Researcher: An aspartate on a helix marks the site on our target, the small subunit of molybdopterin converting factor from Actinomycetes.

The target sequence: MAEPGPVSGPRVVVVTLRYYAAARAAAGVDSEKVELPAPATVADALAVGVHRHGDVLERVLRRCSYLLGEVAVHTAATAVTDGDAIDVLPPFAGG

The starting nanobody, numbered sequentially along its chain: EVQLVESGGGVVQPGGSLRLSCVASRILLFLPPMAWYRQTPGNQRDWLATINTAGGTDYADSVKGRFTVSRDNAKNTVYLQMNSLRPEDTALYYCRDQVADYWGQGTLVTVSS

Backbone model:
């Protein structure tokens, strides 16, 4: 086991990123859990996704909309709490 | 392959102030969630402060009201403003990228008469 960490650490929250369509293809997974130091935002969770999956996902995310729970996210600074789910929804092209 | 470099440490008298900097070696669109920790010889690293990508912050009780974390995205830098310093604040101070789990090499702060 690694050496014990700090005596006290930041509070953490765990959220789930769920990737759809082009975002799923770019991430290579349907969903993943993300551990974040509190206070945490949608942007923080997305930063973990970009770190794990790279620039292809980052480009897709620029065009995505997001749901937190089932509520539209209007700003990436929106707070998240432990157990929240974020749906990553790329736009759908119309005919 | 992002490296973190802390600076700004030094010797200061009790009651004094210092500002530490943590610069990422590569230009990033913006810094991920970052934290400051400190460590005394023979002890574990203690968490001090966190700043998220949106600028939201949290602090350990031991430094709340005395230390302020901030960031400057244009300079790819995170700061720790330390006021009302005490001898027990003497430590090696580290910044940490909380997403990639990278640590800097540390900058030494000594608070002594």
């Amino acid at each position: 086991m690694a050496e014990p960490g700090p005596v006290s650490g930041p509070r953490v929250v765990v959220v789930t990123l769920r990737y759809y369509a082009a975002a799923r293809a770019a991430a290579g997974v349907d969903s993943e859990k993300v551990e974040l130091p509190a206070p945490a935002t949608v942007a923080d969770a997305l930063a973990v996704g970009v770190h794990r999956h790279g620039d292809v996902l980052e480009r897709v995310l620029r065009r995505c909309s997001y749901l937190l729970g089932e509520v539209a996210v209007h700003t990436a600074a929106t707070a998240v709490t432990d157990g929240d789910a974020i749906d990553v929804l790329p736009p759908f092209a119309g005919g | 392959e992002v490296q973190l470099v802390e600076s700004g440490g030094g010797v200061v008298q009790p009651g004094g102030s210092l500002r530490l900097s943590c610069v990422a070696s590569r230009i990033l669109l913006f810094l991920p969630p970052m934290a400051w920790y400190r460590q005394t010889p023979g002890n574990q690293r203690d968490w001090l402060a966190t700043i998220n990508t949106a600028g939201g912050t949290d602090y350990a009780d031991s430094v709340k009201g005395r230390f302020t974390v901030s960031r400057d995205n244009a300079k790819n830098t995170v700061y720790l403003q330390m006021n009302s310093l005490r001898p027990e604040d003497t430590a090696l101070y580290y910044c940490r990228d909380q997403v990639a789990d990278y640590w800097g090499q540390g900058t030494l702060v000594t608070v002594s008469s």

How do they meet?

Modeller: All structures and outcomes here are computed, not measured. That aspartate, target D44, hydrogen-bonds to binder T53 in CDR2 and touches P33 in CDR1. CDR3 meets target P37, V48 and H51, while the binder's framework W47 lies against target G9 and P10.

Researcher: Call the best design so far the template. Does V99G make its association with the target less stable?

Modeller: Yes, predicted association becomes far less stable. In CDR3, V99 rests against target V48 and H51, whereas the glycine variant cannot be placed reliably. Removing the side chain probably costs hydrophobic contact and loosens the loop.

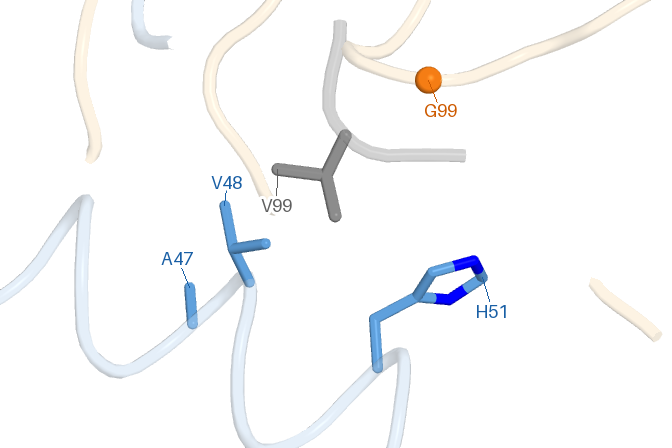
V99G laid onto the template's pose, with the old side chain gray, the new residue orange, and target A47, V48 and H51 blue. The close-ups each come from a single predicted structure, whose polar contacts are dashed; the discussion ignores those that don't recur across predictions.

Researcher: Describe the binding consequence of A100Y.

Modeller: Decline, by prediction. A100 in CDR3 only grazes target H51; tyrosine leans on it and hydrogen-bonds to its backbone. Binder L29 and F30 also gain contact with target E58 and A47, respectively. These gains leave the decline unexplained.

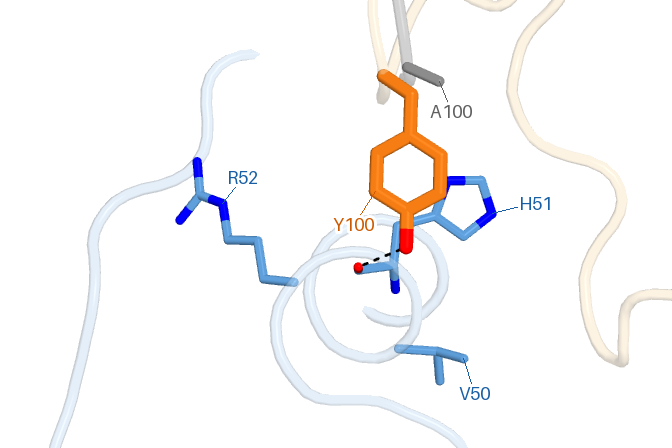
A100Y beside target V50, H51 and R52.

Researcher: Is A100H a poorer binder than the template?

Modeller: Yes, it is predicted to be poorer. Histidine presses against target H51 and hydrogen-bonds to it, and binder L29 again reaches target E58. Both rings add contact without benefit, suggesting that a small residue suits this spot. Alanine stays.

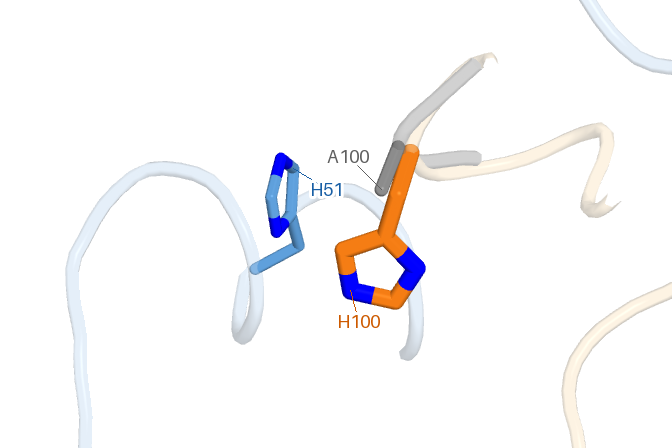
A100H beside target H51.

Researcher: Is N52D worth pursuing?

Modeller: No, predicted binding is much worse. N52 in CDR2 hydrogen-bonds to the backbone of target P39, and with aspartate no dependable arrangement emerges. Aspartate lacks the amide's hydrogen-bond donor, and its charge may repel target D44.

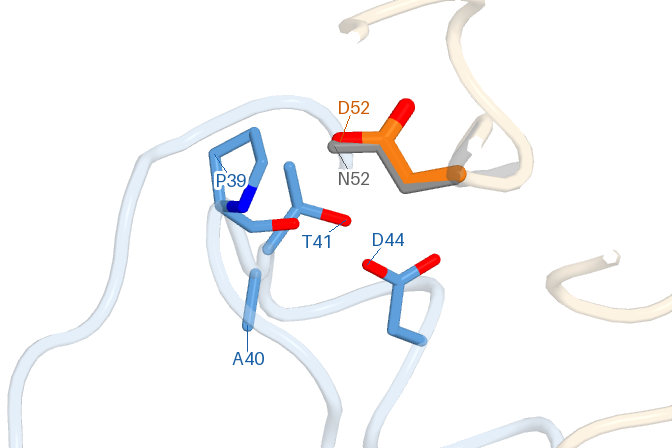
N52D laid onto the template's pose, with target P39, A40, T41 and D44.

Researcher: How does N52F affect recognition of the target?

Modeller: Modelled recognition suffers badly, and the binder's placement is again uncertain. Phenylalanine is bulky and, like aspartate, cannot donate a side-chain hydrogen bond to target P39, so that bond may be what both replacements miss.

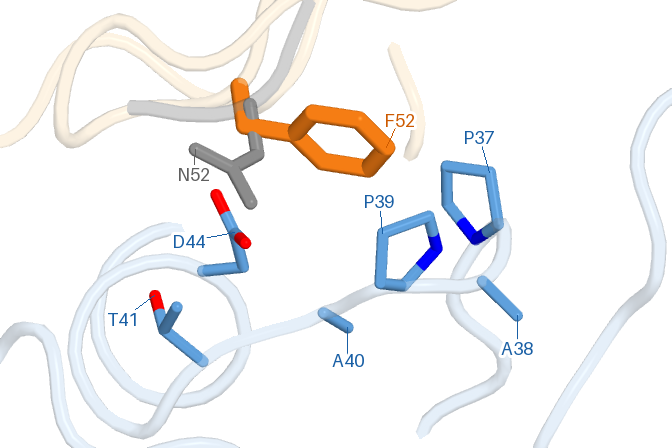
N52F near target P37, P39, T41 and D44.

Researcher: Does T53R make the association less stable?

Modeller: Yes, far less stable in the prediction. T53 hydrogen-bonds to target D44 through both backbone and side chain, while arginine yields no trustworthy complex. Its charge complements aspartate, but its long side chain may not fit this close approach.

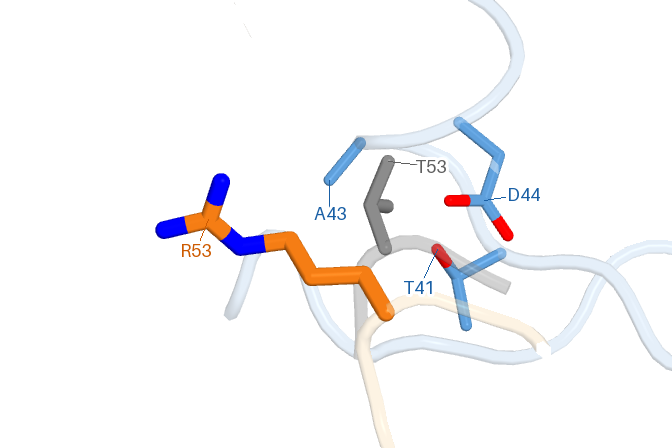
T53R with target T41, A43 and D44.

Researcher: Sum up the consequence of Q98F.

Modeller: Predicted improvement. Q98 in CDR3 touches target P37; phenylalanine keeps that contact and extends to target L36, while binder F30 gains target A47. A nonpolar side chain plausibly suits this leucine and proline surface better than an amide. Q98F joins the template.

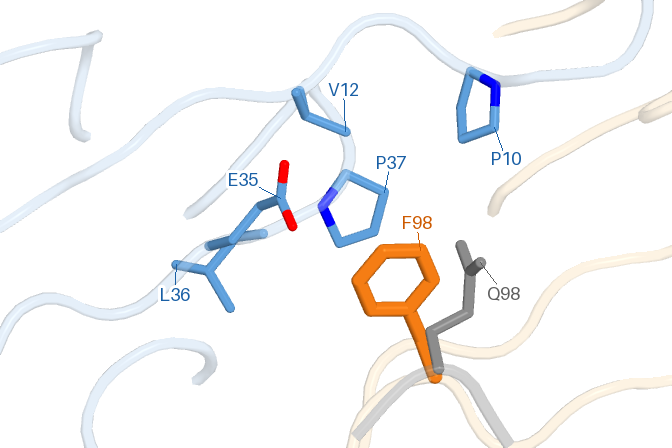
Q98F among target P10, V12, E35, L36 and P37.

Researcher: Is F98P a poorer binder than this template?

Modeller: Yes, it is expected to be poorer. Proline retains target P37 but gives up L36. Although binder N52 settles against target P39, binder P33 loses target P37 and binder V99 loses target H51. Proline's constrained backbone may reshape CDR3, and F98 stays.

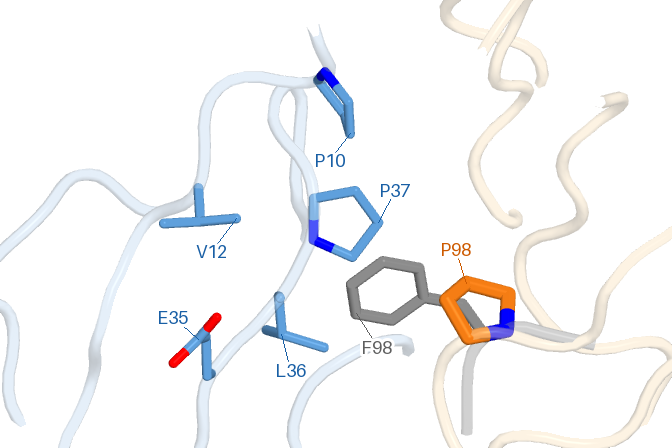
F98P among target P10, V12, E35, L36 and P37.

Researcher: Is G56Y worth pursuing for binding?

Modeller: No, it is predicted to bind worse. Glycine and tyrosine alike only brush target P39, so the contacts offer no explanation. This part of CDR2 might need glycine's backbone freedom.

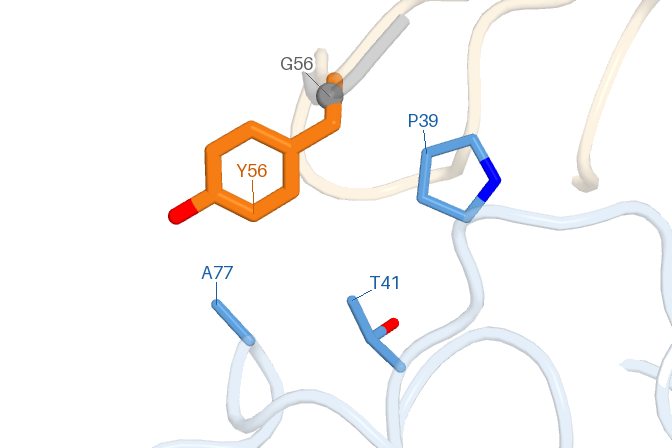
G56Y near target P39, T41 and A77.

Researcher: Help me understand the effect of T53S on recognition.

Modeller: Predicted recognition improves. In the current template, threonine hydrogen-bonds to target T41 and D44. Serine preserves those bonds, including the one from its backbone to D44, but sheds the packing against that aspartate. Binder F30 gains target L61, so losing the methyl group may let the loops settle more comfortably. T53S is carried forward.

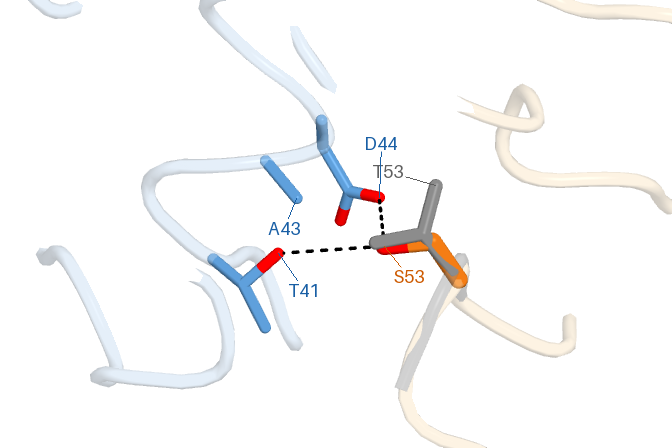
T53S with target T41, A43 and D44.

Researcher: Does P33G make the association less stable?

Modeller: Yes, computed stability falls sharply. P33 in CDR1 now sits against target P37 and D44, and glycine trades that packing for a backbone hydrogen bond to D44. Binder F98 also reaches that aspartate, but binder F30 and T50 lose target V50 and P37, respectively. Proline's ring probably provides both a contact surface and a stiff loop.

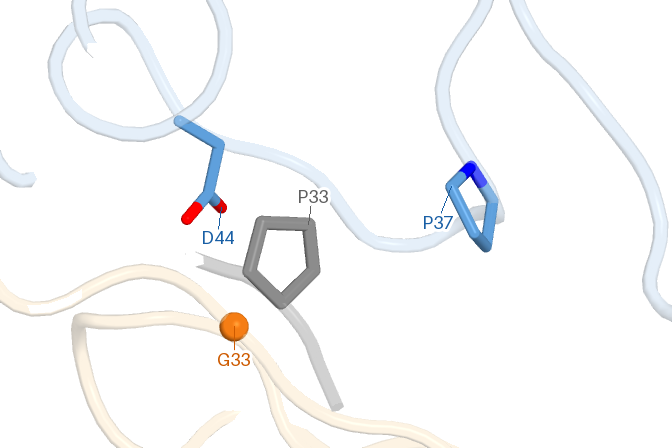
P33G beside target P37 and D44.

Researcher: What is the binding consequence of S53H?

Modeller: Negligible, as modelled. Histidine keeps the backbone bond to target D44 and touches A43, but drops serine's side-chain bonds to T41 and D44. Binder D58 gains a salt bridge with target R11, while binder F30 loses target V50. Gains and losses may cancel, so the hydroxyl looks dispensable. The template keeps serine.

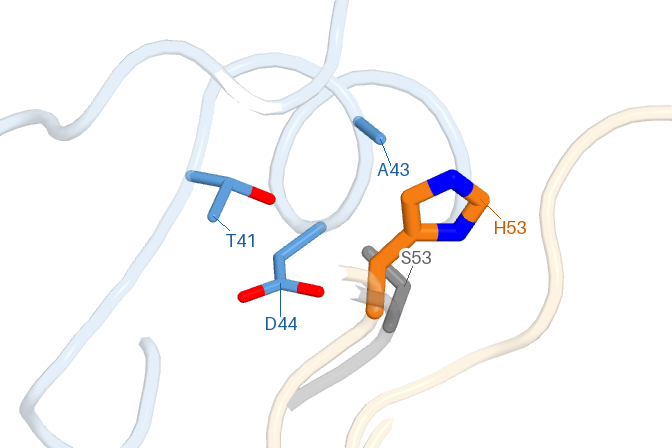
S53H with target T41, A43 and D44.

Researcher: Is P33N a poorer binder than the template?

Modeller: Yes, poorer by prediction. Asparagine still meets target P37 but no longer lies against D44, and binder V99 loses target A47. Like glycine, it may fail to hold the loop shape that proline sets.

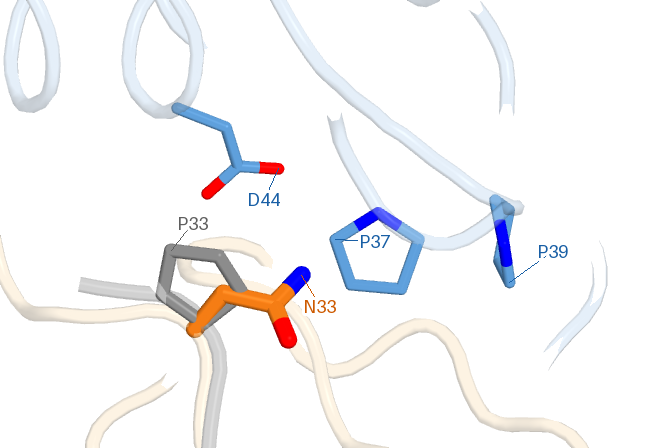
P33N beside target P37, P39 and D44.

Researcher: Is F98M worth pursuing?

Modeller: Yes, it is predicted to bind better. By this round phenylalanine touches target P10 and P37, and methionine keeps only P37. The contacts alone don't explain the gain, though a flexible nonpolar chain may fit more easily than a rigid ring. M98 enters the template.

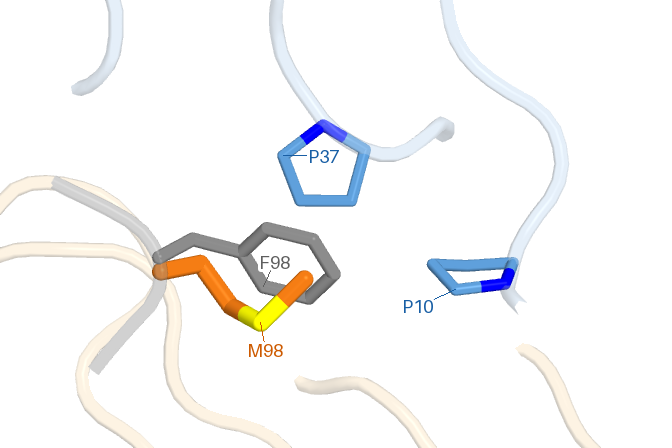
F98M beside target P10 and P37.

Researcher: I wonder what V99F does to recognition.

Modeller: Modelled recognition suffers greatly. Phenylalanine meets target A47, V48 and H51 just as valine does, and binder M98 even gains target L36 and V48. No lost contact accounts for this, but together with V99G it suggests that this helix face suits a valine-sized group. Valine stays.

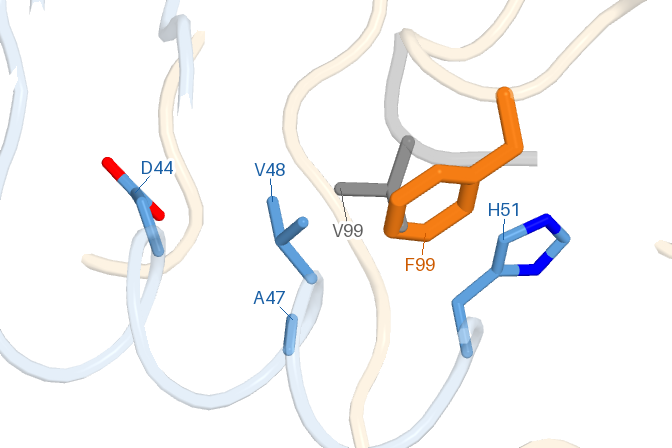
V99F with target D44, A47, V48 and H51.

Researcher: Does P33D make the association less stable?

Modeller: Yes, it is expected to be much less stable. Where proline nestles against target P37 and D44, aspartate leaves the binder without a convincing placement. It removes the ring and probably adds repulsion from target D44, and the template keeps proline.

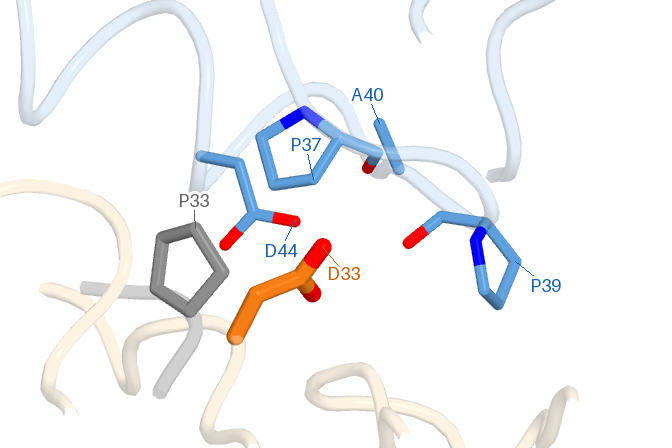
P33D near target P37, P39, A40 and D44.

Researcher: Which design is best overall?

Modeller: The one carrying T53S/Q98M, which has a confidently modelled interface and is predicted to bind far better than the start.

Its sequence: EVQLVESGGGVVQPGGSLRLSCVASRILLFLPPMAWYRQTPGNQRDWLATINSAGGTDYADSVKGRFTVSRDNAKNTVYLQMNSLRPEDTALYYCRDMVADYWGQGTLVTVSS

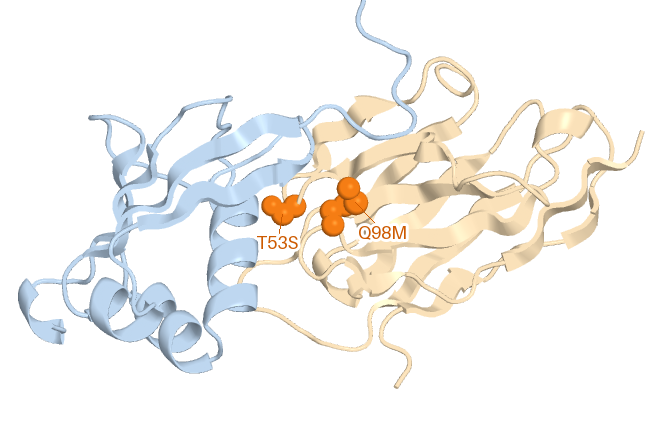
The whole final complex, with the target pale blue, the binder pale orange and the T53S/Q98M side chains as orange spheres.

Researcher: What does this target want from a binder?

Modeller: The predictions favor a polar anchor flanked by close-fitting nonpolar contacts. In CDR2, that means the N52 amide bonding to the backbone of target P39, and the backbone at position 53 bonding to target D44. Serine does well there, with histidine about level.

Around that anchor, they favor rigid proline at binder position 33, flexible nonpolar methionine at 98 against target P37, and compact valine at 99 against target A47, V48 and H51. Binder F30 covers target A43, L46, A47, V50 and L61, with binder L29, W47, T50 and A54 completing the interface, though no round tests those positions.

They disfavor aspartate at binder positions 33 and 52, near target D44, along with glycine or asparagine at 33, arginine at 53, proline at 98 and glycine at 99. Aromatic rings at 52, 56, 99 and 100 also fare poorly, even where they add contacts.